# Tuning a minibinder against an ArsR family regulator

The target is an ArsR family transcriptional regulator from the Bacteroidota/Chlorobiota group. The site of interest spans one face of a helix, two strands and the loop that joins them.

Target sequence: MAETETITRNQKKIARYARAMAHPVRVYVLELLSRQNCCYSGDLSEHLPVAKSTLSQHLKELKEAGLIQGEIEAPRIRYCLNRENWKEAQELLKHFLSI

Starting binder, 94 residues: SVTLKELARRVKKFHADAFDWAMNGPTLKGLDKLEKRLRALEKDYEELKGSDDKKLAKKIGRTLRHIKIYFKLQRKELEKEAKEAKKKGIHPNN

Predicted complex (target, then binder):
């Protein structure tokens, strides 16, 4: 039969989510977005002591991990927690840390 | 309808591409390509917007309108930046 993978799909997901969370700015953003009932349309740079270009890079990393998504709502861009993936991250990390 | 649902999937993918362009150093060349795709989607939307699924058609139309407005705003900004760089004798990639 075909080769089996030593590193599992869930282990890869856990690592991806953990890497995305491995910065205090990204933790702050995830907490802020988790408290919203809808997408956040404010200026995140007002809450964080970082340059806008640095914030943009952090948001890109969260989006590439699948934890947030963006919407174009002219004249602005809005950021939303990806609720399905956020729940998956919670479940995987909770289970992993309970071993 | 099935055809309107296919347009919705294409518009969702287009929205993701437009968002990535906006977040990853937007350029006028990239905007030209995206606007061509937008025009094609708008043409298909005009043919399908009268379908039985009014709620989906409205959602698609809203998405395309917001992207169109955003592209107009970004084009003005990108053209302003290119003009200022040229005025100073600085190539944008120097």

All structures here are models, and whether a swap helps or hurts binding is a computed prediction that no experiment has checked.

At the start, the binder's helix 1 lies against target Lys60 and Lys63 and the strand residues Gly70, Glu71, Ile72, Ile77 and Tyr79. Its helix 3 covers the turn, from target Ile72 through Pro75. Each round changes the template, meaning the best design so far, and all swaps are in the binder.

## Round 1: N24E

Binder Asn24, on helix 1, hydrogen-bonds to target Lys60. Swapping it for glutamate is predicted to improve binding, and the variant becomes the template.

Glu24 rests against Lys60, and contacts appear from binder Phe19, Ala22 and Met23 to target Ile72, Ile77 and Lys60, respectively. A negative charge probably suits this lysine-bearing helix, although no salt bridge from Glu24 shows in this model.

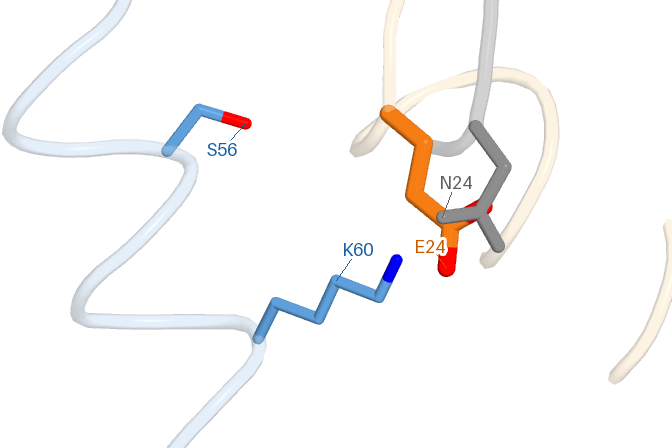
N24E, with the old side chain in gray, the new one in orange, and target Ser56 and Lys60 in blue. Each close-up shows one of several predicted models, with close polar atoms joined by dashes; the text follows the consensus of the predictions, so the two can differ.

## Round 2: Y70V

On helix 3, binder Tyr70 lies across target Ile72, Pro75, Arg76 and Ile77. With valine there, the modelled interaction gets weaker, so tyrosine stays.

Val70 reaches only Ile72 and Ala74. It seems too short to span the turn as the ring does, and an added contact between binder His66 and target Ala74 does not make up the difference.

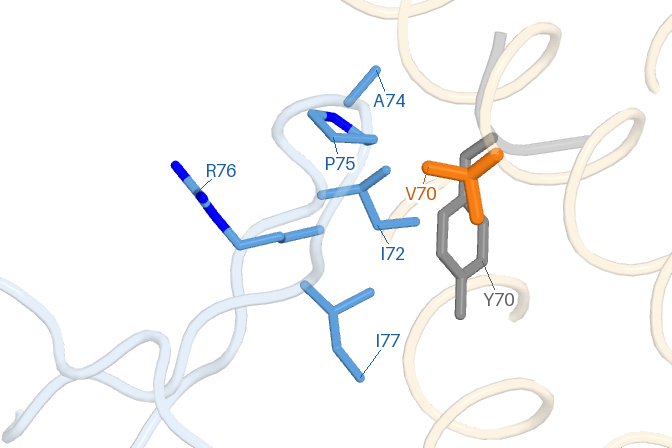
Y70V beside target Ile72, Ala74, Pro75, Arg76 and Ile77.

## Round 3: H15K + L73E

Binder His15, on helix 1, touches target Glu71 and Ile72 and hydrogen-bonds to the Ile72 backbone, while Leu73 on helix 3 leans on target Pro75. The pair ranks far lower and is dropped.

The model finds no reliable placement for this binder. Lysine may lose the backbone bond, and glutamate is a poor partner for a proline ring, but the two effects cannot be separated.

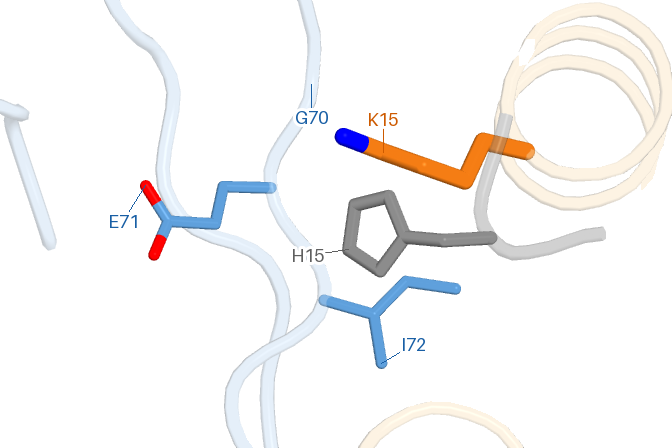
H15K near target Gly70, Glu71 and Ile72.

## Round 4: F19W

Binder Phe19, on helix 1, sits among target Lys63, Gly70, Glu71, Ile72, Ile77 and Tyr79. Tryptophan is computed to be favorable here and is carried forward.

Trp19 keeps those neighbors, reaches Gln69 and hydrogen-bonds to the backbone of target Arg78. Binder Asp20 now nestles against target Lys63 and Glu24 forms a salt bridge with it, while Met23 leaves target Lys60. The likely advantage is a broader ring with an NH donor, which phenylalanine lacks.

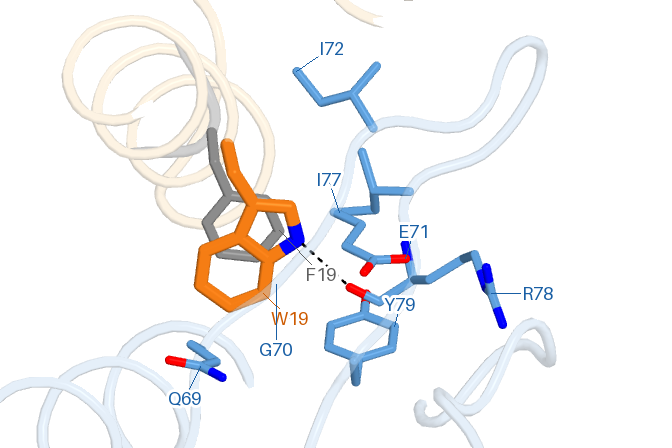
F19W among target Gln69 through Ile72 and Ile77 through Tyr79.

## Round 5: E24Q

In the template, binder Glu24 touches target Lys60 and pairs with Lys63. Glutamine is predicted to impair binding severely, and the template is unchanged.

No trustworthy complex emerges. Since glutamine has nearly the same shape as glutamate, the missing charge is the most plausible cause.

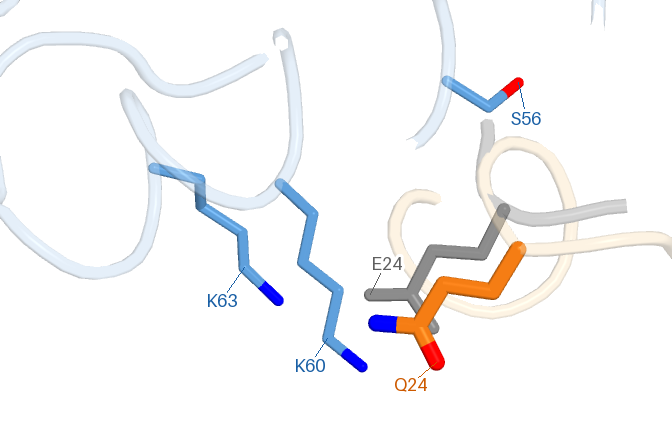
E24Q, overlaid on the template's pose, with target Ser56, Lys60 and Lys63.

## Round 6: A22K + Y70R

Binder Ala22, on helix 1, touches target Ile77, and binder Tyr70 covers Ile72 and Pro75 through Ile77. Together the swaps are computed to be highly unfavorable, and neither is kept.

The binding geometry becomes uncertain. Two long cations may fit badly on a largely nonpolar patch next to target Arg76, though either alone could be responsible.

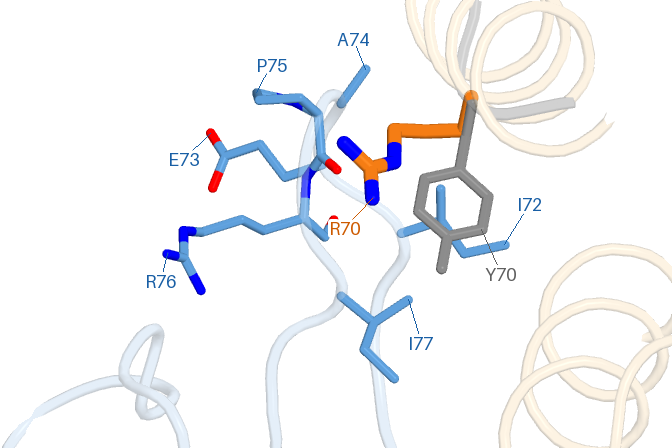
Y70R, placed in the template's pose, beside target Ile72 through Ile77.

## Round 7: W19F + E24Y

Binder Trp19 lies on the target strands and bonds to the Arg78 backbone, while Glu24 engages target Lys60 and Lys63. The modelled interaction gets much weaker with this pair, so the template stands.

Phe19 has no bond to Arg78 and loses touch with Gln69 and Ile72. Tyr24 rests on Lys60 and hydrogen-bonds to target Gln57, and binder Met23 meets target Tyr79. Apparently these contacts cannot replace the lost backbone bond and salt bridge.

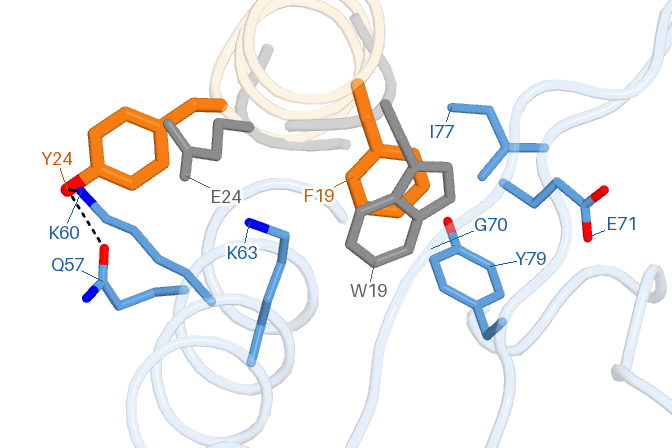
W19F + E24Y with target residues including Gln57, Lys60, Lys63, Ile77 and Tyr79.

## Round 8: A16S + A57V

Neither binder Ala16, on helix 1, nor Ala57, on helix 3, has a consistent target contact. The combination is predicted to be helpful, and both swaps enter the template.

Ser16 hydrogen-bonds to target Lys63, including through the backbone, whereas Val57 still has no stable partner on the target. Binder Glu24 moves its salt bridge from Lys63 to Lys60, Met23 gains target Ser56, and Trp19 lets go of target Gln69. The new hydroxyl offers a plausible explanation, but neither swap is tested alone, so the credit belongs to the pair.

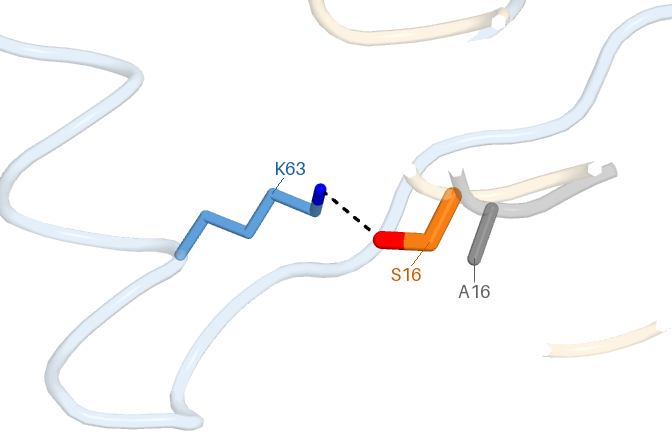
A16S next to target Lys63.

## Round 9: A18E + L73M

Binder Ala18, on helix 1, only grazes target Ile72, and Leu73 sits against target Pro75. This variant ranks far below the template and is set aside.

It has no dependable docked structure. A carboxylate beside Ile72 could be costly, as could the loss of leucine's fit against the proline.

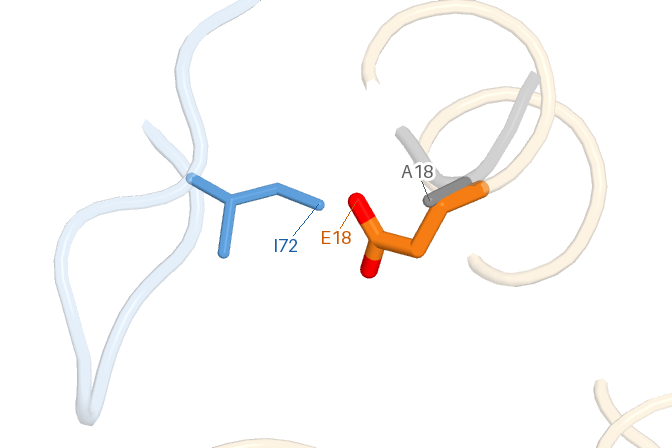
A18E, superimposed on the template's pose, near target Ile72.

## Round 10: E24H

Binder Glu24 now makes its salt bridge with target Lys60. Histidine is predicted to be very harmful, so glutamate remains.

The model cannot settle on a binding mode. Histidine is mostly uncharged at neutral pH, so, as with glutamine, the result suggests a need for negative charge.

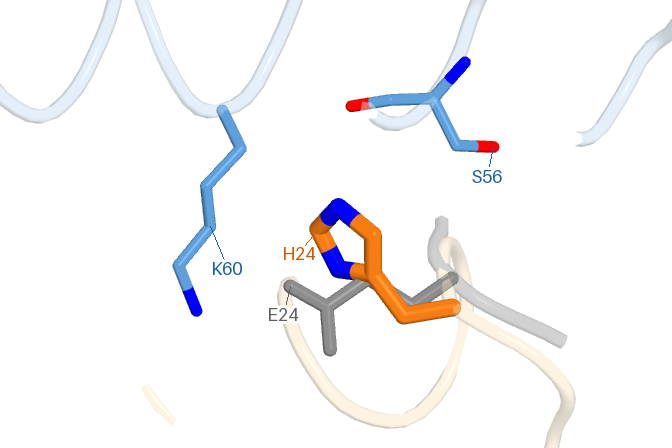
E24H, laid over the template's pose, with target Ser56 and Lys60.

## Round 11: S16K + A22Q

Binder Ser16 hydrogen-bonds to target Lys63, and Ala22 contacts target Ile77. Replacing both is computed to be strongly unfavorable, and the template holds.

Gln22 still touches Ile77, but Lys16 finds no lasting partner. Binder Met23 also loses target Ser56, and Glu24 loses its bridge to Lys60. Repulsion between Lys16 and Lys63 may displace helix 1, though the bulkier Gln22 could contribute.

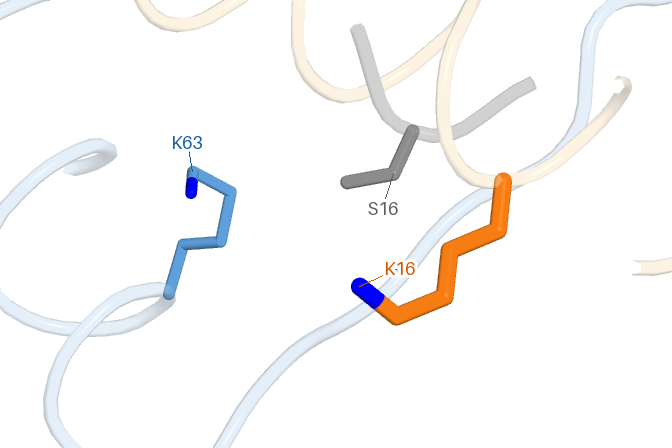
S16K alongside target Lys63.

## Round 12: E84A

Binder Glu84, far along helix 3, has no regular contact with the target. Alanine is predicted to be harmless but brings no clear gain, so it is not adopted.

Ala84 also stays clear of the target, which probably explains the indifference.

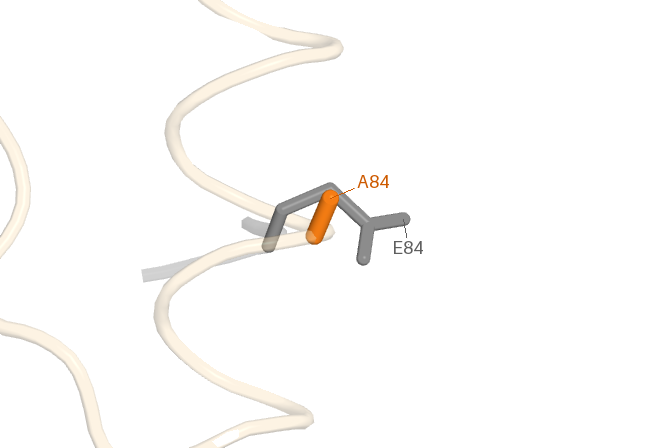
E84A, with no target residue near enough to draw.

## Round 13: A18F

Binder Ala18 just brushes target Ile72. Phenylalanine makes the modelled interaction far weaker and is discarded.

There is no convincing pose to inspect. Position 18 may simply have little room, which would also fit the result for the pair containing A18E.

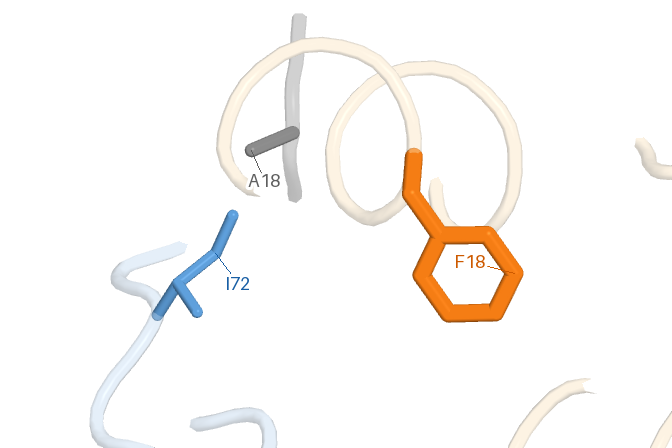
A18F, set into the template's pose, beside target Ile72.

## Round 14: I69M

Binder Ile69, on helix 3, contacts Ala74 in the target loop. The methionine variant ranks about level with the template, which keeps isoleucine.

Met69 touches the same alanine, suggesting that either nonpolar side chain can cover this small patch.

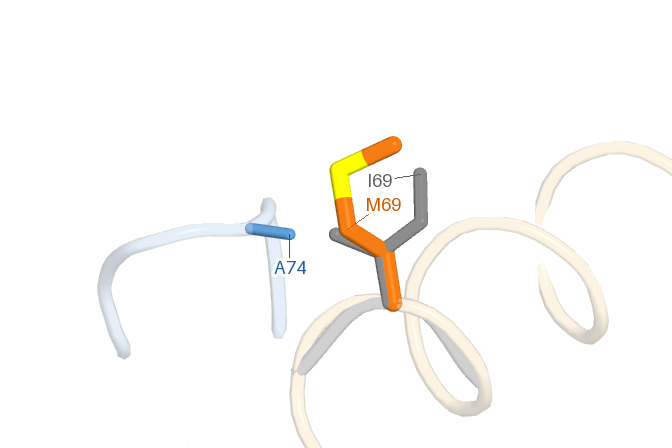
I69M next to target Ala74.

## Round 15: W19F

Binder Trp19 contacts target Lys63 and both strands, with its hydrogen bond to the Arg78 backbone. Going back to phenylalanine is predicted to impair binding, so tryptophan stays.

Phe19 packs against the same residues but lacks that bond, and binder Met23 no longer rests against target Ser56. This single swap supports the idea that the indole NH matters.

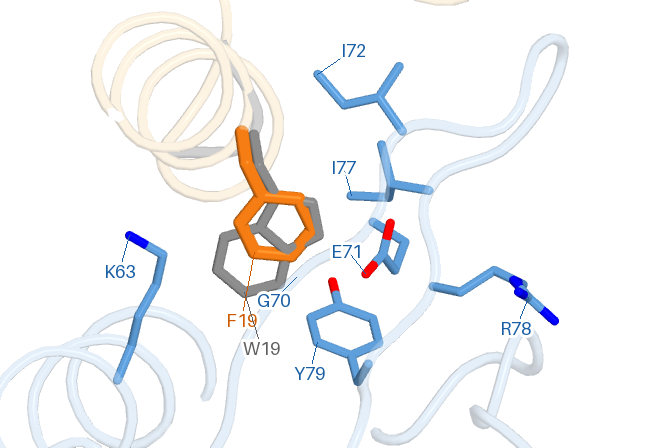
W19F among target Lys63, Gly70 through Ile72 and Ile77 through Tyr79.

## Round 16: D20S + M23I

On helix 1, binder Asp20 forms a salt bridge with target Lys63, while Met23 touches target Ser56 and Leu59 and makes a backbone hydrogen bond with Ser56. The double swap ranks much lower and is not kept.

The binder cannot be placed with confidence. Serine removes a charge, and the β-branched isoleucine has less reach than methionine, so either or both may be at fault.

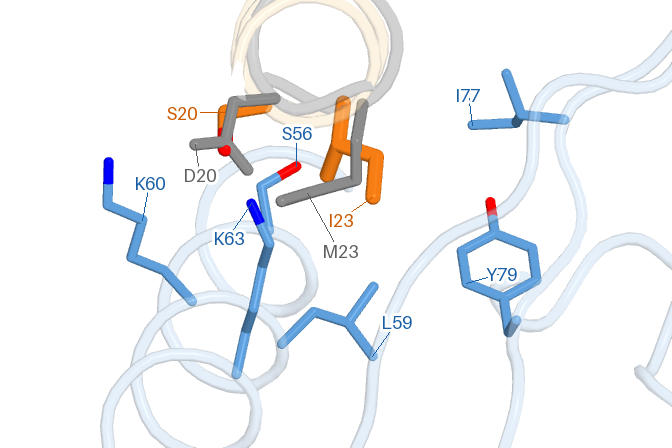
D20S + M23I, overlaid on the template's pose, with target residues including Ser56, Leu59, Lys60 and Lys63.

## Round 17: W19F + E24D

Binder Trp19 bonds to the backbone of target Arg78, and Glu24 pairs with target Lys60. Changing both is predicted to be very harmful, and the template is retained.

Phe19 loses the backbone bond and the contact with target Glu71. Asp24 keeps the Lys60 salt bridge and adds a hydrogen bond to target Ser56, so the contacts do not fully explain the size of the drop. W19F alone costs less on this same template, which suggests that glutamate's length matters as well as its charge.

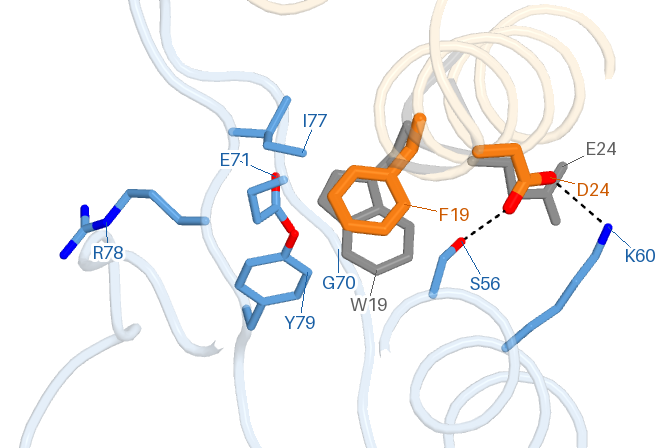
W19F + E24D with target Ser56, Lys60, Gly70, Glu71 and Ile77 through Tyr79.

## The resulting design: A16S + F19W + N24E + A57V

The best design is the template from round 8. It ranks far higher than the starting binder, and its interface is predicted with confidence.

Final sequence: SVTLKELARRVKKFHSDAWDWAMEGPTLKGLDKLEKRLRALEKDYEELKGSDDKKLVKKIGRTLRHIKIYFKLQRKELEKEAKEAKKKGIHPNN

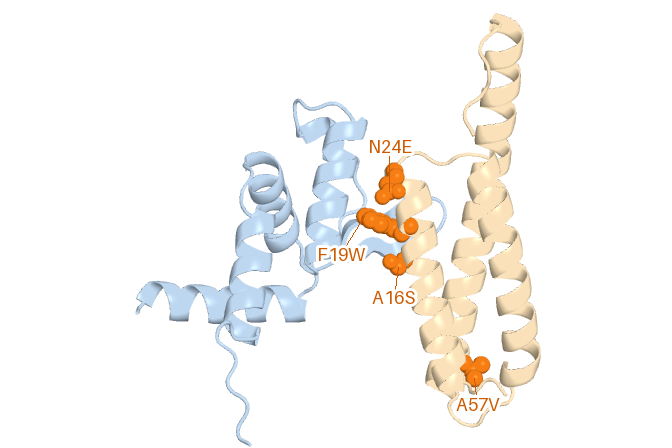
The whole final complex, with the target in pale blue, the binder in pale orange and the side chains changed by A16S + F19W + N24E + A57V as orange spheres.

## What this target wants from a binder

On the target strands, the predictions favor tryptophan at binder position 19, where it combines broad packing with a hydrogen bond to the Arg78 backbone. Binder His15 makes another backbone bond, to target Ile72, although its contribution is never isolated.

Along the target helix, they favor acidic and hydrogen-bonding partners for the lysines. The clearest case is binder Glu24 facing Lys60: variants with neutral residues there rank lower, and the shorter aspartate appears to be no substitute. Binder Asp20 and Ser16 engage Lys63, and Met23 covers target Ser56 and Leu59, but the evidence for these three comes from paired swaps, with Ser16 arriving alongside Val57.

Over the target turn, the models prefer the large ring of binder Tyr70 to valine. Binder His66 bonds to the Ala74 backbone there, while Ile67, Ile69 and Leu73 supply nonpolar packing. Methionine at position 69 is tolerated, as is alanine at the distant position 84.

The predictions argue against bulk at binder position 18 and against losing the charge at 24. Less certainly, since the swaps come in pairs, they also disfavor long positive side chains at 15, 16, 22 and 70, and acids facing target Ile72 or Pro75.